The target was the tape measure protein of Acinetobacter baumannii.

Target sequence: MDTYTGLQNRLKLVTNNQVELNKATEDTFRIAQKTYSAWDSVLQVYQRFSDNAKTLNLTMDDTARLTETVSKAVAISGASAEAADAALVKVSLHLSLWTTYL

Starting binder: SEEEDEKVVRKFARDLAIMILKGLGANNIKELVAANEAGISPDDDDGLSDEEKALNRAYLALFLDLRSTLKSSMRRSIKANR

The two are predicted to dock like this:
């Protein structure tokens, strides 16, 4: 199985249908090209924000915008994808307070 | 109230932006936040390196995106409760 197919299968875990899968694939690939980042690194950030999307009631465009901004920060800082993922796990825990406010 | 909602949105956006940058290895994030809250443009004598200026721009971008996103999320949640 090639890398493209494997990454699409991972996006299926966070999308609800083929239309969303196609959009998520296109958005993450575009972000990877724009930020000179590996597609799997961008996808990892996207998956974390997609989990937060359910909590925050985000649109897919919101998720893509946040992913792009974080991916730019990762590129500037030189942080690993693992460090970015750990930071976003902490963000998810903090967002439980946001849902209580809502 | 709308004032309280805006304060909560701003606080969460700031907290999240700080959490992300700290996780990416940013140091002295308190100074970045203080400068942005004061509305003071950095002058040539502030001592910021090119990396610190880039980090300040990254913080601002994260904060603005998060604030906009959380504001929209709140508005959608209010409509859903109707």

All structures and effects on binding were computed, with each outcome reflecting a prediction model's assessment of the interface rather than a measurement.

The first mutant changed binder Ser73 to Leu, in helix 3, and predicted affinity decreased. Ser73 had hydrogen bonded to the backbone of target Leu56. Leucine lay against target Asn57 and Leu58 instead, which apparently did not make up for that bond. The starting binder remained the parent sequence.

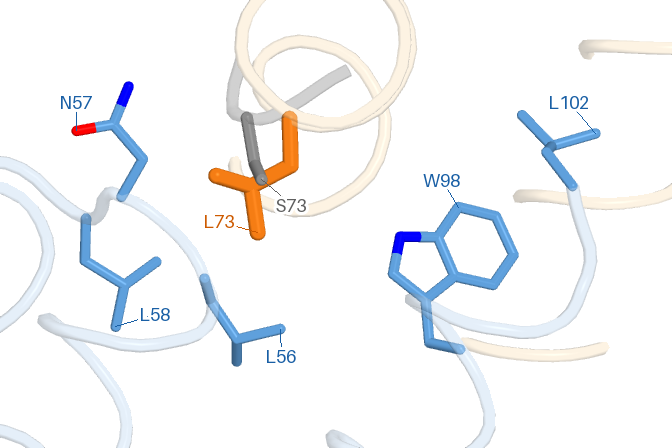
Ser73 to Leu near target Leu56, Asn57 and Leu58, with the old side chain gray, the new one orange and target residues blue. Dashes in these pictures mark polar contacts in a single prediction; some don't hold up in repeat predictions, and the text doesn't count them.

Changing Asp15 to Glu, in helix 1, left predicted affinity about the same. Aspartate had only grazed target His94. The longer glutamate reached it with a hydrogen bond, but this brought no evident benefit and was not kept.

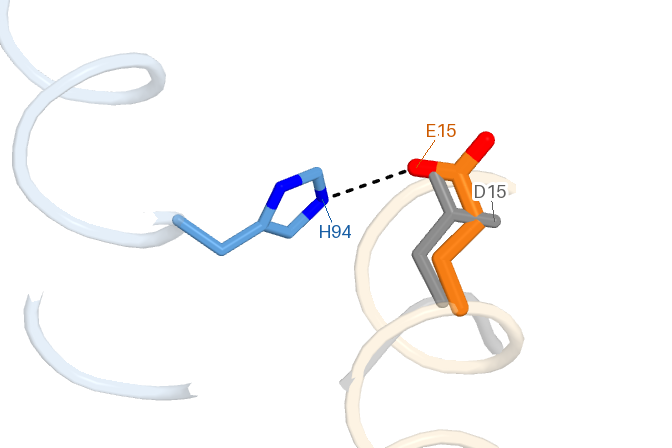
Asp15 to Glu beside target His94.

Leu16 to Glu, Asp65 to Pro and Arg76 to Ser together decreased predicted affinity sharply, and the binder could not be placed reliably. Leu16 had rested on target Val91, His94 and Leu95, while Asp65 and Arg76 had formed salt bridges with target Arg65 and Asp62, respectively. A buried charge, a proline within helix 3 or the lost bridges could each have been responsible.

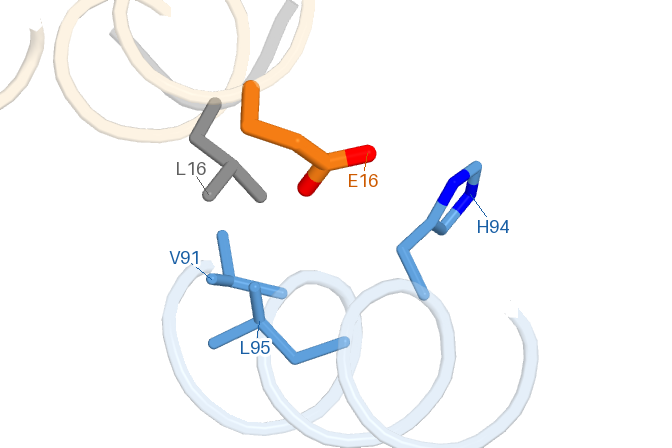
Leu16 to Glu with target Val91, His94 and Leu95.

With Asp15 to Arg, predicted affinity held steady. Arginine both lay against target His94 and hydrogen bonded to it. Since either charge was tolerated, charge here seemed to matter little, and the parent sequence kept aspartate.

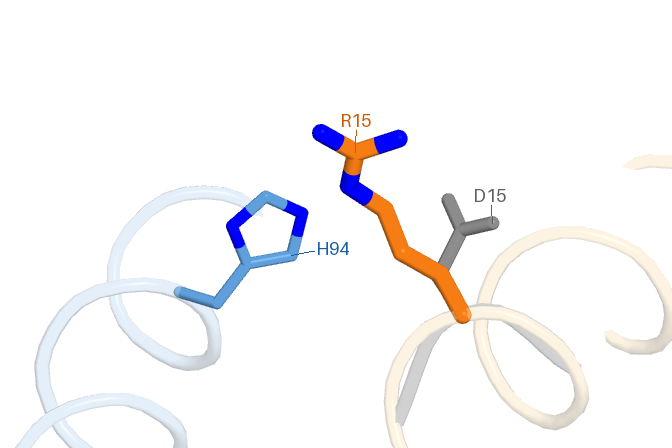
Asp15 to Arg beside target His94.

Ser77 to Ala, in the binder's helix 3, made little difference to predicted affinity. Serine had touched target Leu102, whereas alanine only brushed target Asn57 and Leu102. The hydroxyl appeared dispensable in this pose.

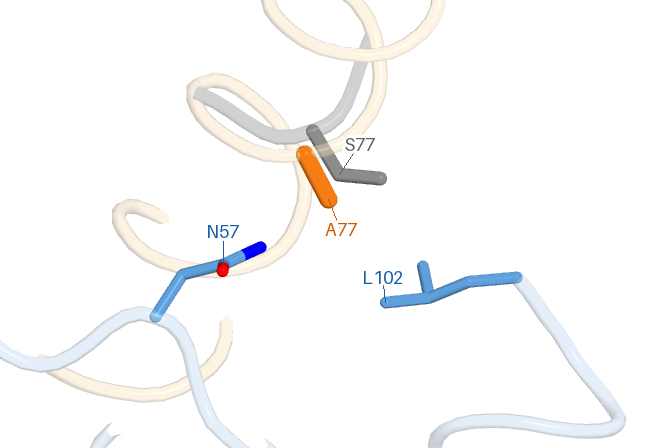
Binder Ser77 to Ala near target Asn57 and Leu102.

Predicted affinity decreased for a mutant carrying Glu4 to Ile, Leu24 to Lys and Ser77 to Tyr. Leu24, in helix 1, had sat among target Ala73, Val74, Ala79 and Ala84, but lysine met only target Gly78. Tyrosine lay on target Asn57 and Leu102, and position 4 made no lasting contact. Binder Phe12 and Leu16 also lost contacts. Placing a charge at a nonpolar patch was a plausible cause, though it was not isolated.

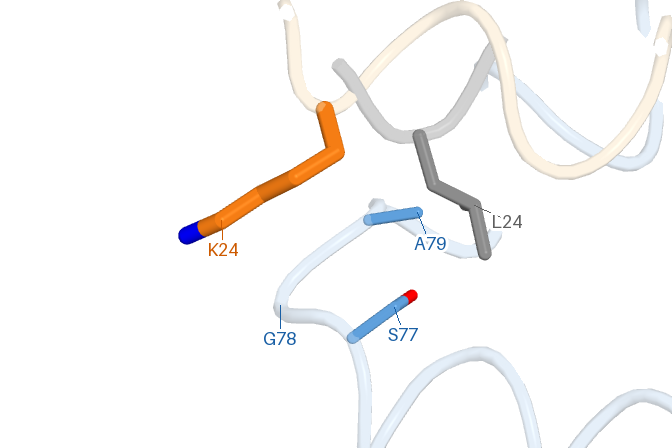
Leu24 to Lys near target Ser77, Gly78 and Ala79, with the old binder overlaid on the new pose.

The next mutant combined Glu4 to Asp, Phe12 to Leu and Leu70 to Arg, and predicted affinity fell steeply. No dependable binding pose emerged. In the parent sequence, Phe12 had covered target His94, Leu97 and Trp98, and Leu70 had met the same tryptophan. Shrinking one side chain and charging the other may have disrupted this hydrophobic cluster.

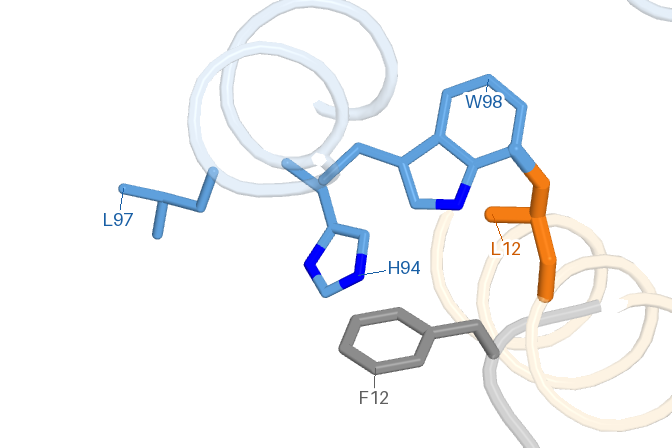
Phe12 to Leu with target His94, Leu97 and Trp98.

Asp15 to Glu, Leu24 to Tyr and Leu70 to Trp gave a large decrease in predicted affinity and left the pose uncertain. Glu15 had been harmless alone, so suspicion fell on the two large aromatics, which may have crowded sites that had accommodated leucine.

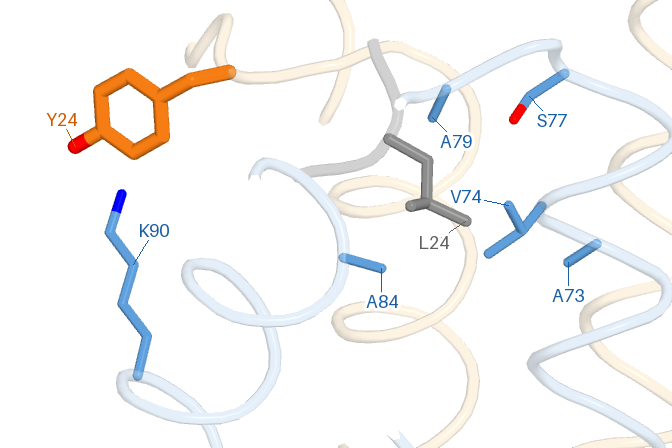
Leu24 to Tyr near target Ala73, Val74, Ala79 and Ala84, with the mutant overlaid on the earlier pose.

Leu24 to Phe, Ala61 to Glu and Met74 to Leu left predicted affinity essentially unchanged. Phe24 met the same nonpolar patch as leucine, and Leu74 preserved the contacts with target Trp98 and Leu102. Glu61 replaced a glancing contact with target Thr69 with a salt bridge to target Lys72. The changes may have been neutral or offsetting, and none was kept.

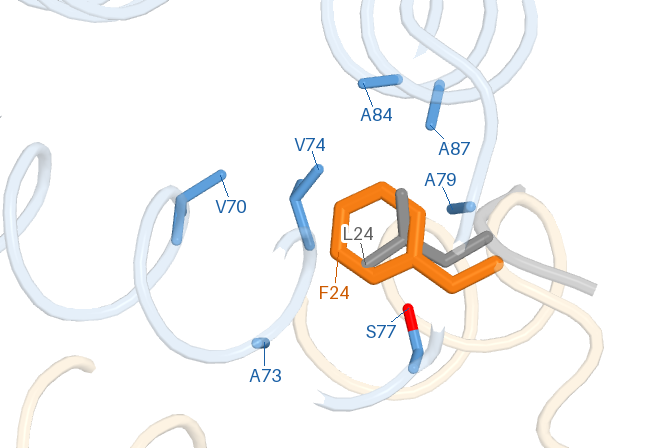
Leu24 to Phe among target Ala73, Val74, Ala79 and Ala84.

Predicted affinity hardly moved with Phe12 to Tyr. The ring stayed on target His94 and Trp98 but left Leu97, suggesting that the site tolerated an added hydroxyl without profiting from it.

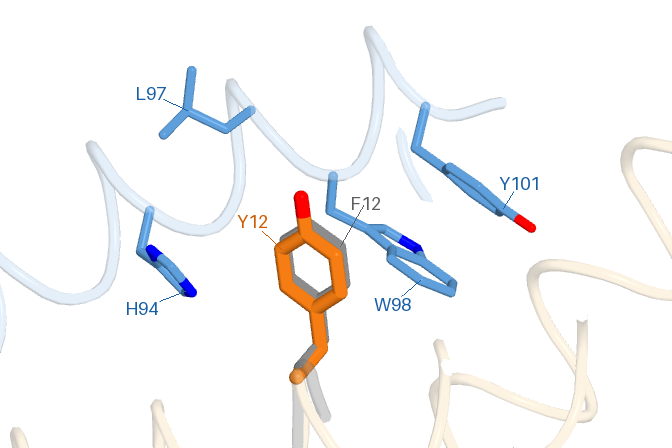
Phe12 to Tyr with target His94, Leu97, Trp98 and Tyr101.

Ala58 to Gly, in helix 3, increased predicted affinity greatly. Alanine had scarcely reached target Ala73 and glycine made no stable contact, so local contacts did not explain the result. Elsewhere, binder Ile20 gained target Phe49, binder Tyr59 gained target Ile76, and the backbone of binder Leu24 hydrogen bonded to target Ser77, while some helix 1 contacts were lost. Removing the methyl group may have let the helices settle differently on the target. This mutant became the parent sequence.

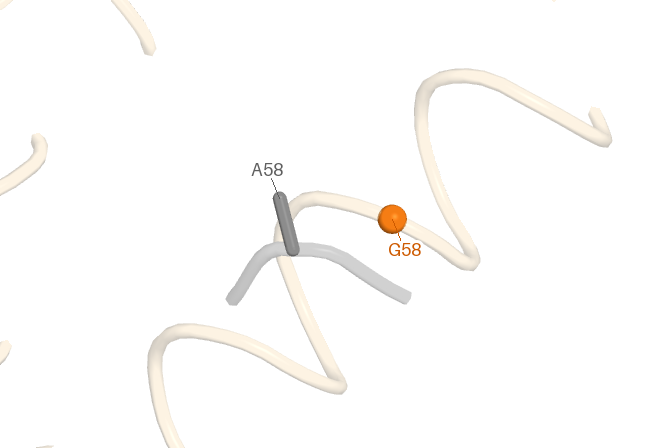
Ala58 to Gly, with the old binder overlaid on the new pose and no target residue near enough to draw.

On that background, Leu16 to Arg, Met19 to Tyr and Ser77 to Asn strongly decreased predicted affinity. Position 16 moved from target Val91 to Leu95, and Tyr19 held target Lys90 and Val91 but lost His94. Asn77 preserved serine's hydrogen bond to the backbone of target Thr55. The helix 1 changes seemed the likelier cause, particularly the charge on a hydrophobic face.

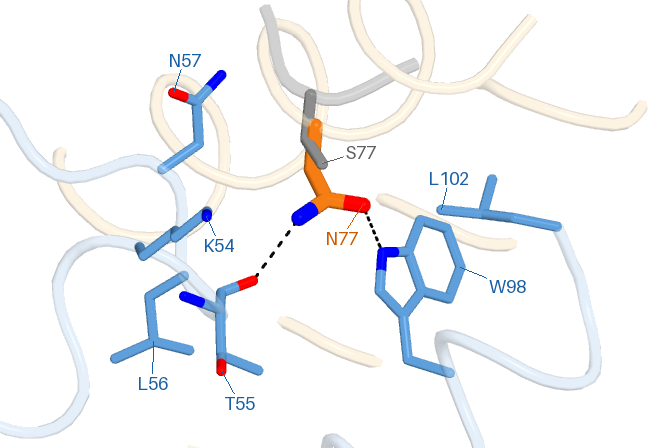
Binder Ser77 to Asn near target Thr55, Leu56, Trp98 and Leu102.

A mutant with Leu24 to Val, Leu55 to Met and Asp65 to Ser roughly matched the parent sequence in predicted affinity and was set aside. Valine kept target Val74 and Ala84 and exchanged Val70 for Ala73, while position 55 still only skimmed target Ile76. Ser65 gave up the salt bridge to target Arg65 and the hydrogen bond to target Thr69, so these appeared nonessential, at least in this combination.

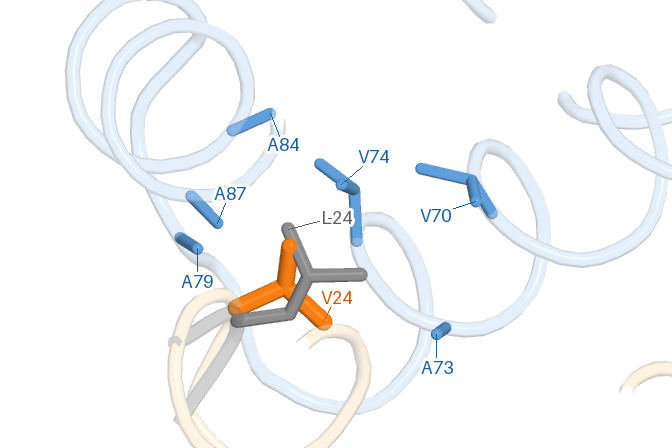
Leu24 to Val among target Val70, Ala73, Val74 and Ala84.

Leu24 to Phe, now made alone, caused a large decrease in predicted affinity. The contacts did not explain it, since phenylalanine retained target Val70, Val74 and Ala84 and added Ala73. The same change had been tolerated alongside two others before Gly58 arrived. Perhaps the adjusted pose left less room for a ring, or the earlier companions had masked a cost.

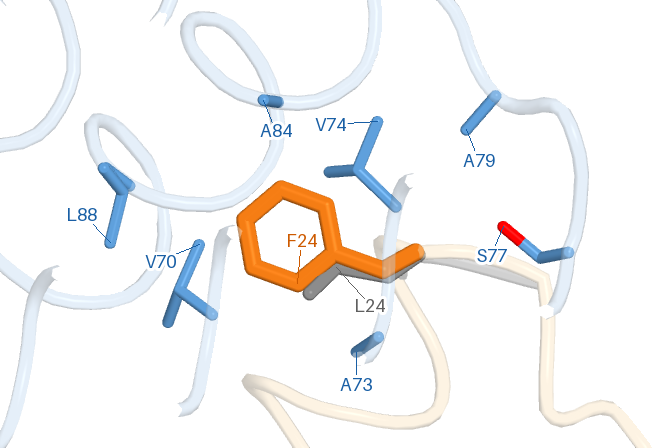
Leu24 to Phe among target Val70, Ala73, Val74 and Ala84.

Phe12 to Met, Asp15 to Arg and Leu24 to Ile together increased predicted affinity. Met12 kept target Leu97 but released Trp98, and Arg15 settled against target His94, which aspartate had barely reached. Ile24 traded target Val70 for Ala73 while holding Val74 and Ala84, and binder Tyr59 gained target Ser77. A better fit along helix 1 was plausible, but no single change could be credited, and Arg15 alone had earlier been neutral. All three entered the parent sequence.

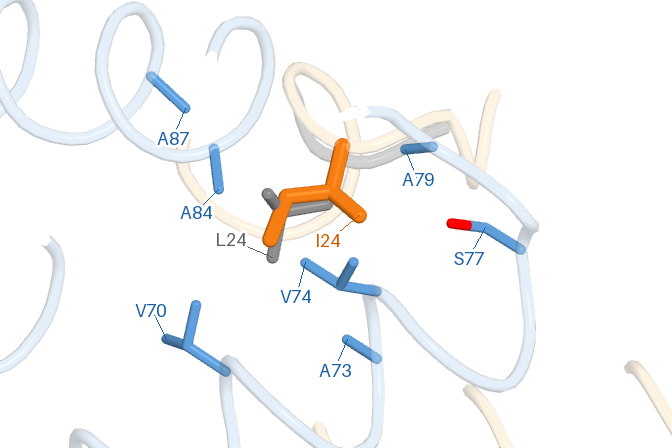
Leu24 to Ile among target Ala73, Val74, Ser77 and Ala84.

Predicted affinity dropped sharply with Ile78 to Gln, late in helix 3. Isoleucine had nestled against target Trp98 and Tyr101, whereas the polar glutamine found no steady partner. Binder Asp5 also lost its hydrogen bond to target Tyr101, and binder Ile20 lost target Phe49. This suggested that a hydrophobic side chain against those two rings helped hold the wider pose.

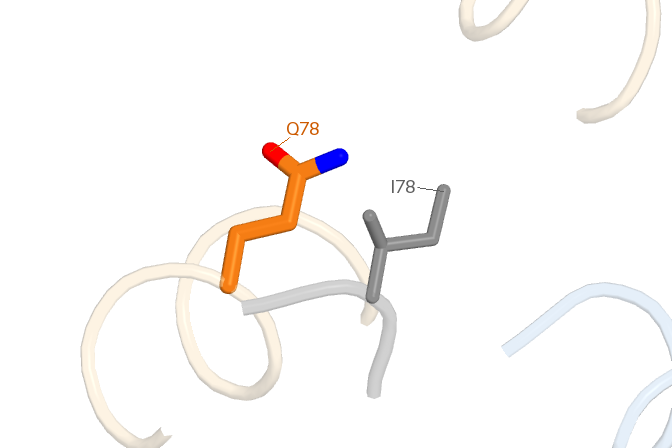
Ile78 to Gln, with the old binder overlaid on the new pose and no target residue near enough to draw.

Combining Glu4 to Ile, Leu16 to Pro and Ser77 to Glu greatly decreased predicted affinity. Position 4 lost a faint contact with target Tyr101. Pro16 met target His94 and Leu95 instead of Val91, and probably strained helix 1. Glu77 lost the hydrogen bond to the backbone of target Thr55 and shifted from target Trp98 and Leu102 to Asn57 and Thr99. The effects could not be separated.

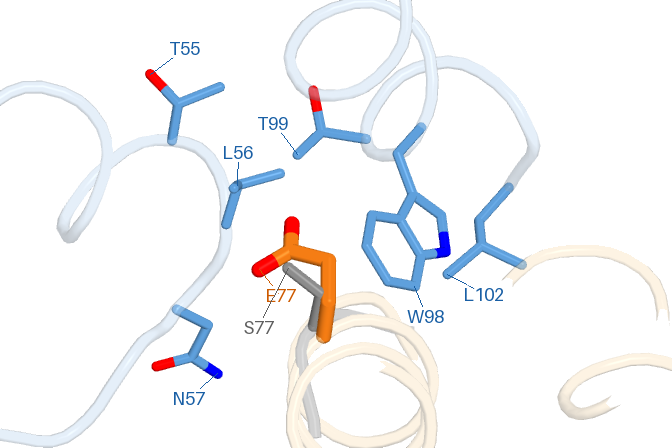
Binder Ser77 to Glu near target Thr55, Asn57, Trp98 and Thr99.

The best design carried Phe12 to Met, Asp15 to Arg, Leu24 to Ile and Ala58 to Gly. Its predicted affinity was far above that of the starting binder, and its interface was modelled with confidence.

Final binder: SEEEDEKVVRKMARRLAIMILKGIGANNIKELVAANEAGISPDDDDGLSDEEKALNRGYLALFLDLRSTLKSSMRRSIKANR

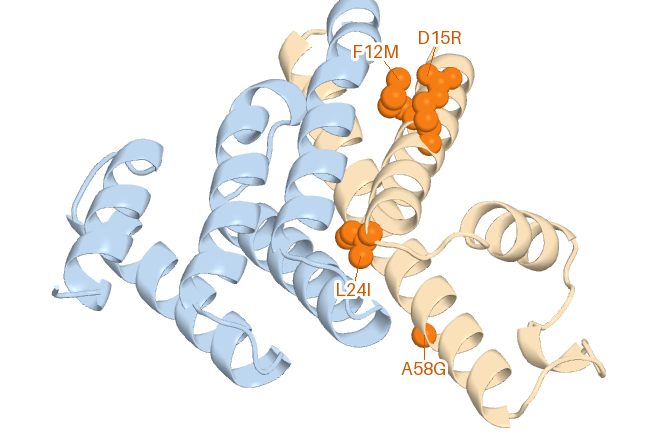
The final complex, with the target pale blue, the binder pale orange and side chains that differ from the start as orange spheres.

Overall, the predictions favored a binder presenting a largely hydrophobic face from helices 1 and 3. In helix 1, this meant nonpolar Leu16, Met19 and Ile20 around target Val91, and a medium-sized aliphatic residue at position 24 against target Val74 and Ala84. Position 12 accepted Phe, Tyr or Met, and position 15 accepted either charge. In helix 3, the clearest preferences were glycine at 58, hydrophobic Ile78 against target Trp98 and Tyr101, and small, polar Ser73 bonding to the backbone of target Leu56. The best design also paired binder Tyr59 with target Ile76 and binder Arg76 with target Asp62, although neither was tested alone.

The predictions disfavored leucine at binder position 73, glutamine at 78 and, once Gly58 was present, phenylalanine at 24. Charges at 16, 24 or 70, prolines within the helices, and Tyr24 with Trp70 also appeared best avoided, though that evidence came only from combined changes.